Engineer: The site on the addiction module toxin RelE mixes exposed leucines with charged side chains and open backbone. How does a nanobody cover the greasy parts while satisfying the polar ones?

The target sequence is: MKKQQPQTRAKIAHNVKLLRQHGNKLGMPHSKSLGLGLYELRIRGKEELRFFYCFTSQRTIHLLHAFKKKTLQTPQKELDLALRRMKV

The starting nanobody is: QVQLQESGGGLVQPGGSLRLSCAASGSISSNGFDGWYRQVPGKERELVATISSGGITQFADSARGRFTISRGNAKNTVYLQMNNLKPEDTAVYYCWSRDIDTDGEDTWGQGTQVTVSS

The predicted pose of the binder on its target:
Amino acid sequence: MKKQQPQTRAKIAHNVKLLRQHGNKLGMPHSKSLGLGLYELRIRGKEELRFFYCFTSQRTIHLLHAFKKKTLQTPQKELDLALRRMKV
Amino acid sequence: QVQLQESGGGLVQPGGSLRLSCAASGSISSNGFDGWYRQVPGKERELVATISSGGITQFADSARGRFTISRGNAKNTVYLQMNNLKPEDTAVYYCWSRDIDTDGEDTWGQGTQVTVSS
């Protein structure tokens, strides 16, 4: 994430802005509810970026985990990491 | 298309136990959640328990400490062990599956009745 190209950084900033504006009402194609309070922010481009996030009791966005999606299936370890962080 | 089939429902006395099983007719997706919802007539379905593909579990407050959820060895089966059952646990229990990598609808079983007589 931190070594992203300028175009990718601009897309990340754009999508985070949308998320801040719409909160839990941001939907497809930008965000998907995965159920149980877990959400996925989707950033398309040359590399498919995914951010797992949830909301705190104060309605603040809590970013749990980010990864590059290289296949059609999310690696199990990425989901597990987000879920563990969500419980903390 | 995966089909889900519940079994193990029935009539039980308060304080008793039941074990529900959910069998998938095909390959369950490699990543997501499986679990159980229940529905009392006139109410919306409510979450009871889920298990992630990596084995991380979550429970509704009403189920915490009394119910457990697990997978069979081949991960084509999900079990709900219900202990210390109460009359308010009476409902139709539905097996449920969600794949996080598809934009399709969740998969639901047909439901199995659990009745806890007082």
């Amino acid at each position: 994430m931190k070594k992203q190209q300028p175009q990718t950084r601009a897309k990340i900033a754009h999508n985070v802005k949308l998320l801040r504006q719409h909160g839990n009402k941001l939907g497809m194609p930008h965000s998907k509810s995965l159920g149980l309070g877990l959400y996925e922010l989707r950033i398309r481009g040359k590399e498919e970026l995914r951010f797992f996030y949830c909301f705190t009791s104060q309605r603040t966005i809590h970013l749990l985990h980010a990864f590059k999606k290289k296949t059609l299936q999310t690696p199990q370890k990425e989901l597990d990491l987000a879920l563990r962080r969500m419980k903390v | 298309q995966v089909q889900l089939q519940e079994s193990g429902g029935g009539l039980v006395q308060p304080g008793g136990s039941l074990r529900l099983s959910c069998a998938a007719s095909g390959s369950i997706s490699s990543n997501g959640f499986d679990g159980w919802y229940r529905q009392v007539p006139g109410k919306e379905r409510e979450l009871v328990a889920t298990i992630s593909s990596g084995g991380i579990t979550q429970f509704a407050d009403s189920a915490r400490g009394r119910f457990t959820i697990s997978r069979g060895n081949a991960k084509n089966t999900v079990y709900l062990q219900m202990n210390n059952l109460k009359p308010e646990d009476t409902a139709v229990y539905y097996c449920w599956s969600r794949d996080i990598d598809t934009d399709g609808e969740d998969t639901w079983g047909q439901g199995t009745q659990v009745t806890v007589s007082s």

Analyst: Every structure and outcome here is a computer prediction, not a measurement. Numbering is sequential along each chain, not an antibody scheme.

Engineer: The binder's CDR3 residue Arg98 touches the target's Leu34 and hydrogen-bonds to its backbone. Is R98L a gain-of-affinity substitution?

Analyst: No, predicted affinity falls sharply, and no reliable binding pose emerges. Shorter, branched leucine may fit poorly against this strand.

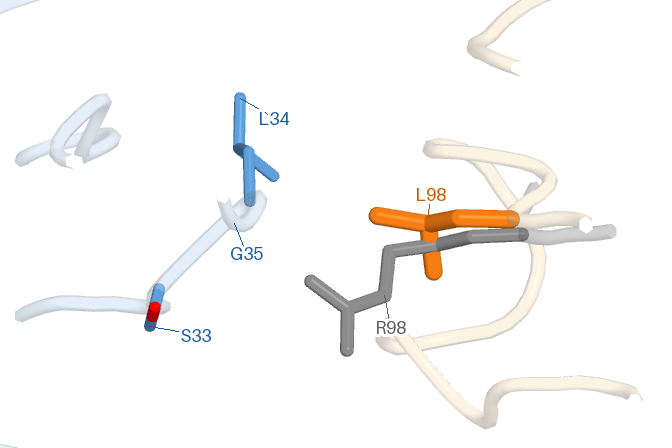
R98L beside target Ser33, Leu34 and Gly35, with the old side chain gray, the new one orange and target residues blue. Each close-up shows one of several predicted models, with close polar atoms joined by dashes; only those that persist from model to model count as bonds in the text.

Engineer: Gly32 in the binder's CDR1 only grazes the target's Leu79. Would G32F help or hurt?

Analyst: Neither, by prediction. The binder's Phe33 gains contact with target Leu34, but the new ring finds no steady partner, so it probably contributes little.

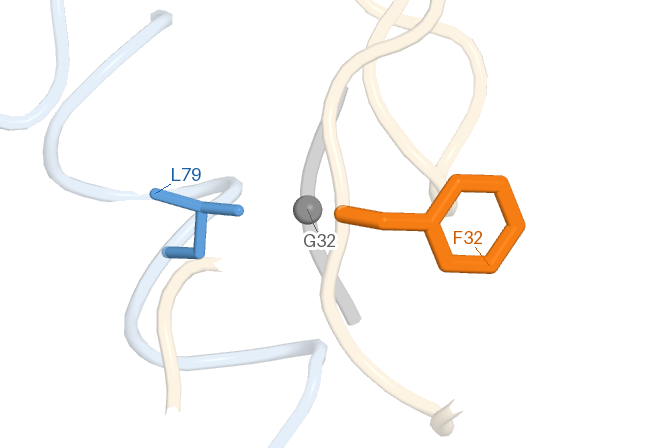
G32F near target Leu79.

Engineer: Back to Arg98, against the target's Leu34. True or false: R98Q changes binding very little.

Analyst: True, as modelled. Glutamine touches target Lys32 and Leu34 and hydrogen-bonds to the Ser33 backbone. The binder's Phe33 trades target Leu36 for Leu34, Leu38 and Leu79, while other contacts lapse. The positive charge seems dispensable.

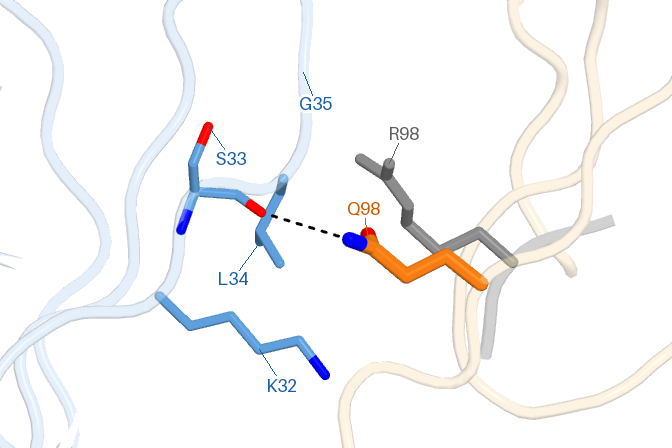
R98Q beside target Lys32, Ser33, Leu34 and Gly35.

Engineer: The binder's CDR2 residue Gln58 rests on target Leu36. Does Q58V improve binding, or is it a liability?

Analyst: It is predicted to be neutral. Valine keeps the Leu36 contact, perhaps too short to add another.

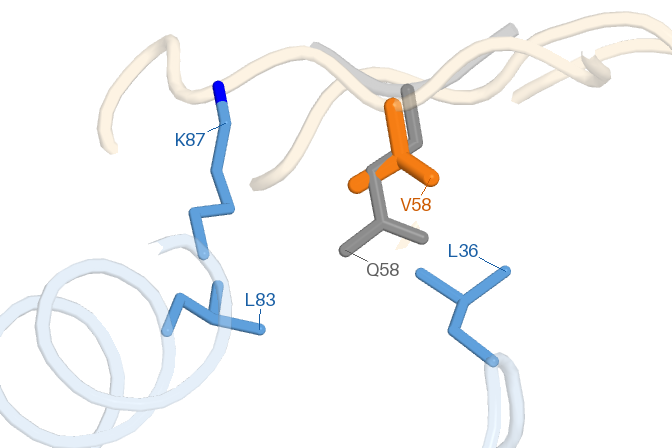
Q58V near target Leu36, Leu83 and Lys87.

Engineer: Asn31 in the binder's CDR1 touches target Thr74 and hydrogen-bonds to its backbone. My colleague thinks N31V binds more poorly. Is that so?

Analyst: No, it is predicted to bind more strongly and becomes the baseline. Valine meets target Gln73, Gln76 and Leu79, and the binder's Ser53 gains a hydrogen bond to Gln76. Compact nonpolar contact with the helix apparently outweighs the lost bond.

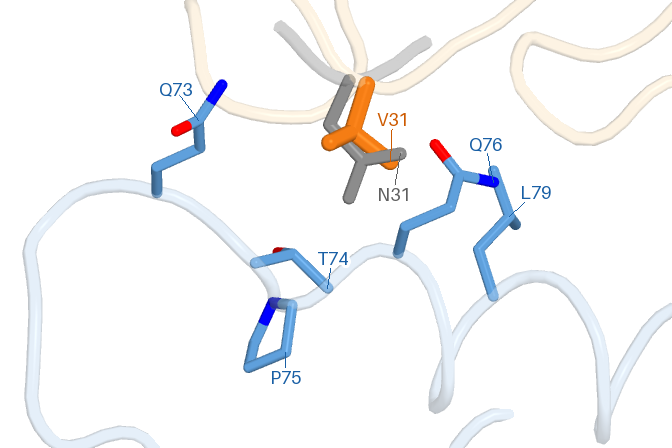
N31V among target Gln73, Thr74, Pro75, Gln76 and Leu79.

Engineer: The binder's CDR3 residue Ile100 contacts target Leu34, Thr74 and Leu79, with a backbone hydrogen bond to Lys32. Does I100L raise affinity?

Analyst: No, it reduces predicted affinity. Leucine loses Thr74, and the binder's Asp103 loses its salt bridge to target Arg42. Moving the branch point may unsettle the loop.

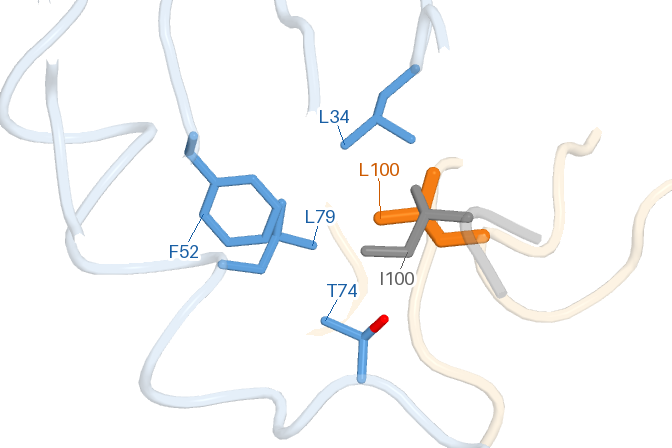
I100L among target Leu34, Phe52, Thr74 and Leu79.

Engineer: The binder's Gly32 still just brushes target Leu79. Would G32Y help or hurt?

Analyst: Hurt, the model says. Tyrosine makes no lasting contact; the binder's Phe33 gains target Leu79 while its Val31 loses Gln73. The contacts don't clearly explain why this ring costs more than phenylalanine did on the earlier baseline.

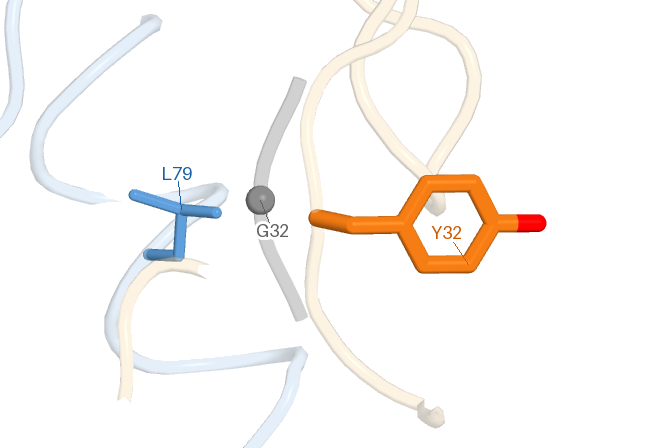
G32Y near target Leu79.

Engineer: Thr57 in the binder's CDR2 makes a backbone hydrogen bond to target Lys87. True or false: T57R makes little difference.

Analyst: True, computed binding is comparable. Arginine holds no steady target contact, suggesting that bond counts for little.

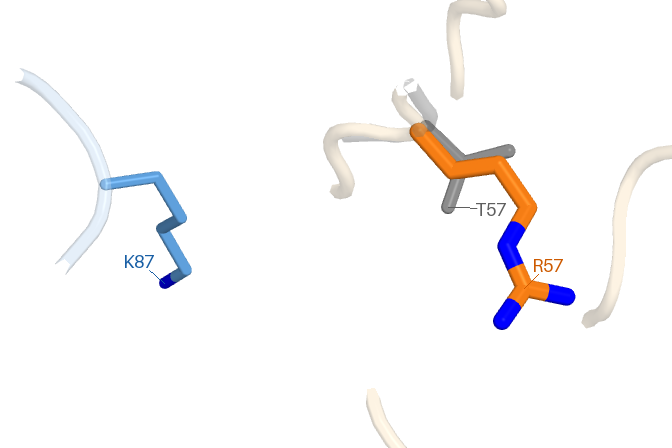
T57R near target Lys87.

Engineer: Thr102 in the binder's CDR3 has a backbone hydrogen bond to target Lys32. Is T102A an improvement or a liability?

Analyst: Neither, in the prediction. The bond survives, presumably because it needs no threonine side chain, though the binder's Asp103 loses its bridge to target Arg42.

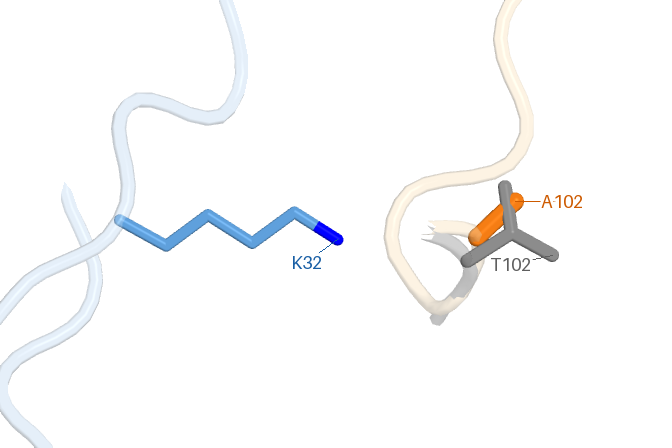
T102A near target Lys32.

Engineer: The baseline retains Arg98, hydrogen-bonded to the target's Leu34 backbone. My colleague expects R98M to weaken binding. Your opinion?

Analyst: Predicted binding strengthens, making this the baseline. Methionine lies against target Lys32 and Leu34. The binder's Phe33 gains Leu34, Leu38 and Leu79, while its Phe33, Thr50 and Gln58 leave Leu36. Glutamine caused a similar shift without benefit and leucine fared badly, so the position probably prefers a long, unbranched, nonpolar chain.

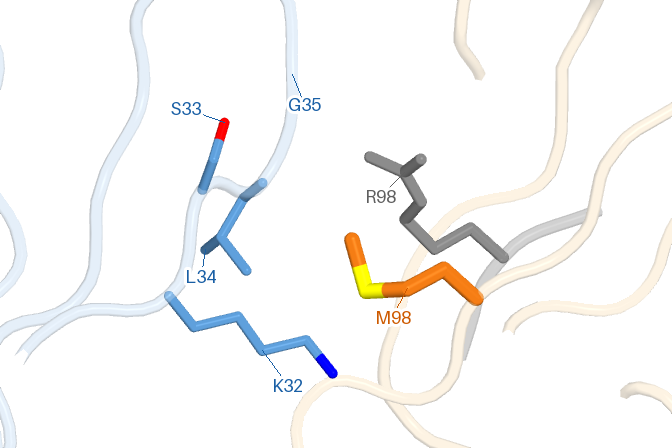
R98M beside target Lys32, Ser33, Leu34 and Gly35.

Engineer: The binder's Val31 now touches target Thr74, Gln76 and Leu79. Is V31W a gain-of-affinity substitution?

Analyst: No, predicted affinity drops steeply. Tryptophan reaches further, to target Phe52, Phe67, Lys69 and Pro75, but the binder's Ile100 loses Phe52, and its Asp101, though gaining a bridge to Arg50, loses Gln73 and the Thr74 backbone bond. The bulky ring likely crowds CDR3.

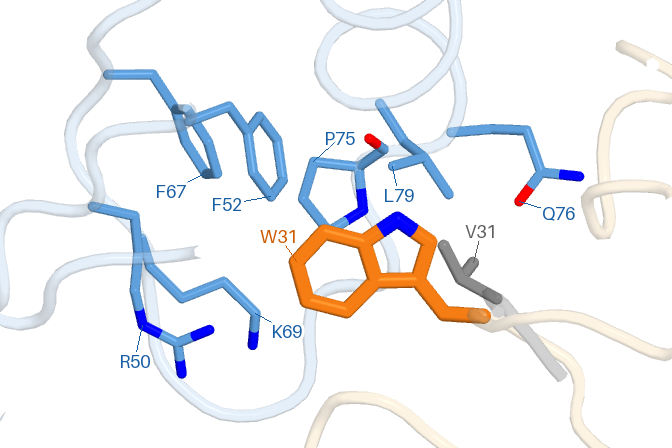
V31W among target Arg50, Phe52, Phe67, Lys69, Pro75, Gln76 and Leu79.

Engineer: The binder's CDR3 residue Asp101 forms a salt bridge with target Lys69, touches Gln73 and hydrogen-bonds to Thr74's side chain and backbone. Would D101H help or hurt?

Analyst: Hurt badly, by prediction, leaving no dependable pose. Histidine is larger and lacks the negative charge, so it probably cannot sustain that network.

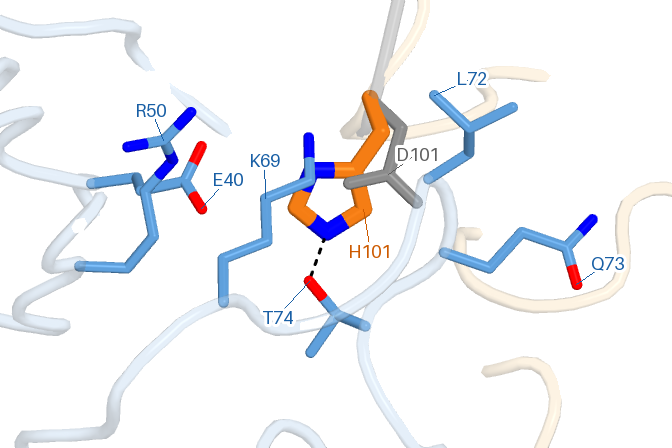
D101H near target Glu40, Arg50, Lys69, Leu72, Gln73 and Thr74.

Engineer: Take the same Asp101, tied to target Lys69 and Thr74. True or false: D101G changes binding very little.

Analyst: False; modelled binding deteriorates severely, again without a credible pose. Glycine adds no bulk, which points to the missing carboxylate in both cases.

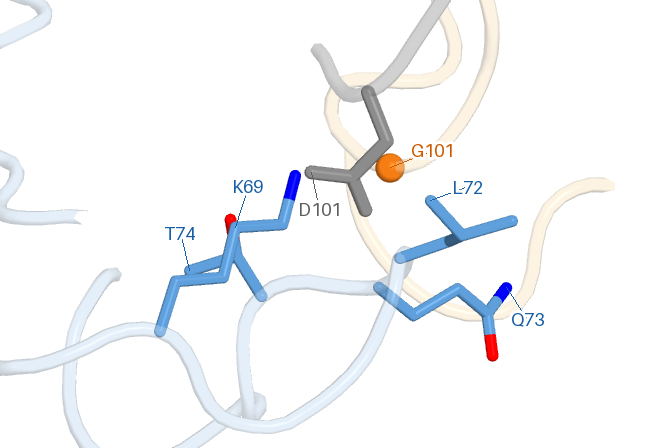
D101G near target Lys69, Leu72, Gln73 and Thr74.

Engineer: The binder's Gln58 now only skims target Gly35, Leu36, Leu83 and Met86. Does Q58L improve binding, or is it a liability?

Analyst: It improves predicted binding and becomes the baseline. Leucine settles against target Leu36, Leu83, Met86 and Lys87, and the binder's Ile100 and Asp103 gain polar links to Lys32. It plausibly spans a nonpolar patch that valine, on an earlier baseline, could not.

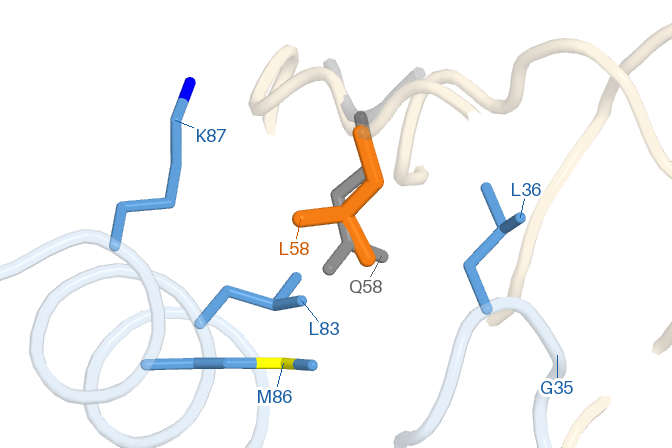
Q58L among target Gly35, Leu36, Leu83, Met86 and Lys87.

Engineer: The binder's Ile100 now touches target Leu34, Glu40 and Phe52, with backbone hydrogen bonds to Lys32 and Arg42. My colleague thinks I100Q binds more poorly. Do you agree?

Analyst: Yes, far more poorly in the model, which finds no convincing pose. A polar amide probably suits Leu34 and Phe52 badly.

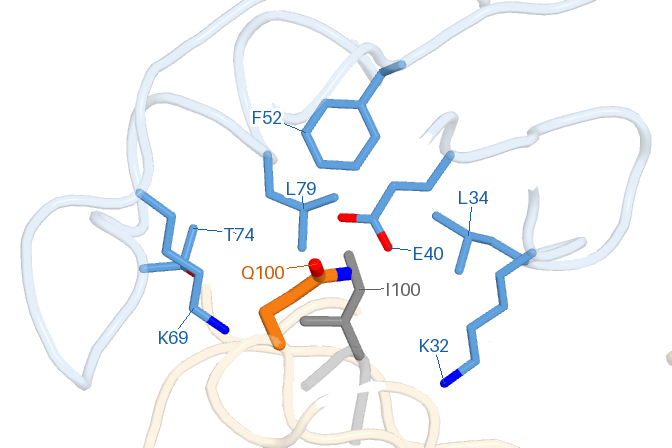
I100Q among target Lys32, Leu34, Glu40, Phe52, Lys69, Thr74 and Leu79.

Engineer: With Ile100 against the target's Leu34, Glu40 and Phe52, is I100R a gain in affinity?

Analyst: No, predicted affinity falls heavily, and the pose is unresolved. Despite nearby Glu40, a long charged chain seems ill suited to a spot where even leucine falls short.

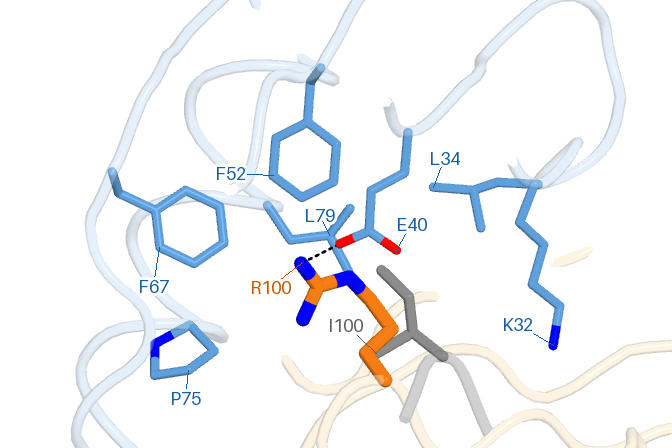
I100R among target Lys32, Leu34, Glu40, Phe52, Phe67, Pro75 and Leu79.

Engineer: Which candidate comes out best?

Analyst: The one combining N31V, R98M and Q58L. Its predicted binding is far better than the start's, though the modelled interface is only moderately certain.

Its sequence is: QVQLQESGGGLVQPGGSLRLSCAASGSISSVGFDGWYRQVPGKERELVATISSGGITLFADSARGRFTISRGNAKNTVYLQMNNLKPEDTAVYYCWSMDIDTDGEDTWGQGTQVTVSS

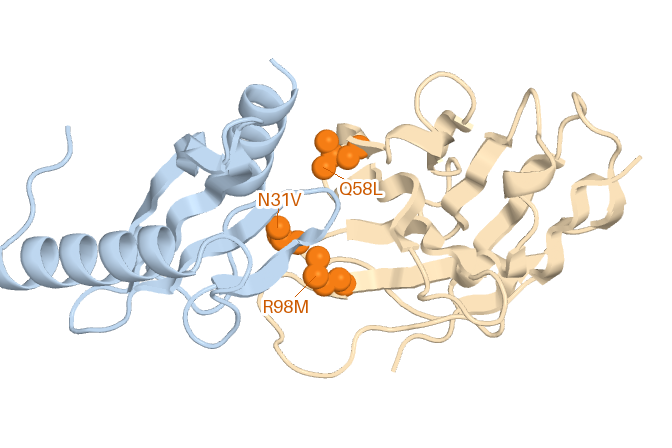
The final complex, with the target pale blue, the binder pale orange and the substituted side chains as orange spheres.

Engineer: So what does this target want from a binder?

Analyst: The predictions favor a CDR3 anchored by Asp101, whose carboxylate meets target Lys69 and Thr74, and Ile100, whose branched hydrocarbon fits against Leu34 and Phe52. Around these they favor nonpolar side chains of matched shape: compact valine at binder position 31 by target Gln76 and Leu79, flexible methionine at 98 along Lys32 and Leu34, and leucine at 58 across Leu36, Leu83 and Met86. The binder's Phe33 also covers target leucines, though it is never varied, while positions 57 and 102 tolerate the substitutions tried. The predictions argue against tryptophan at 31, tyrosine at 32, leucine at 98, polar residues or leucine at 100, and removing the acid at 101.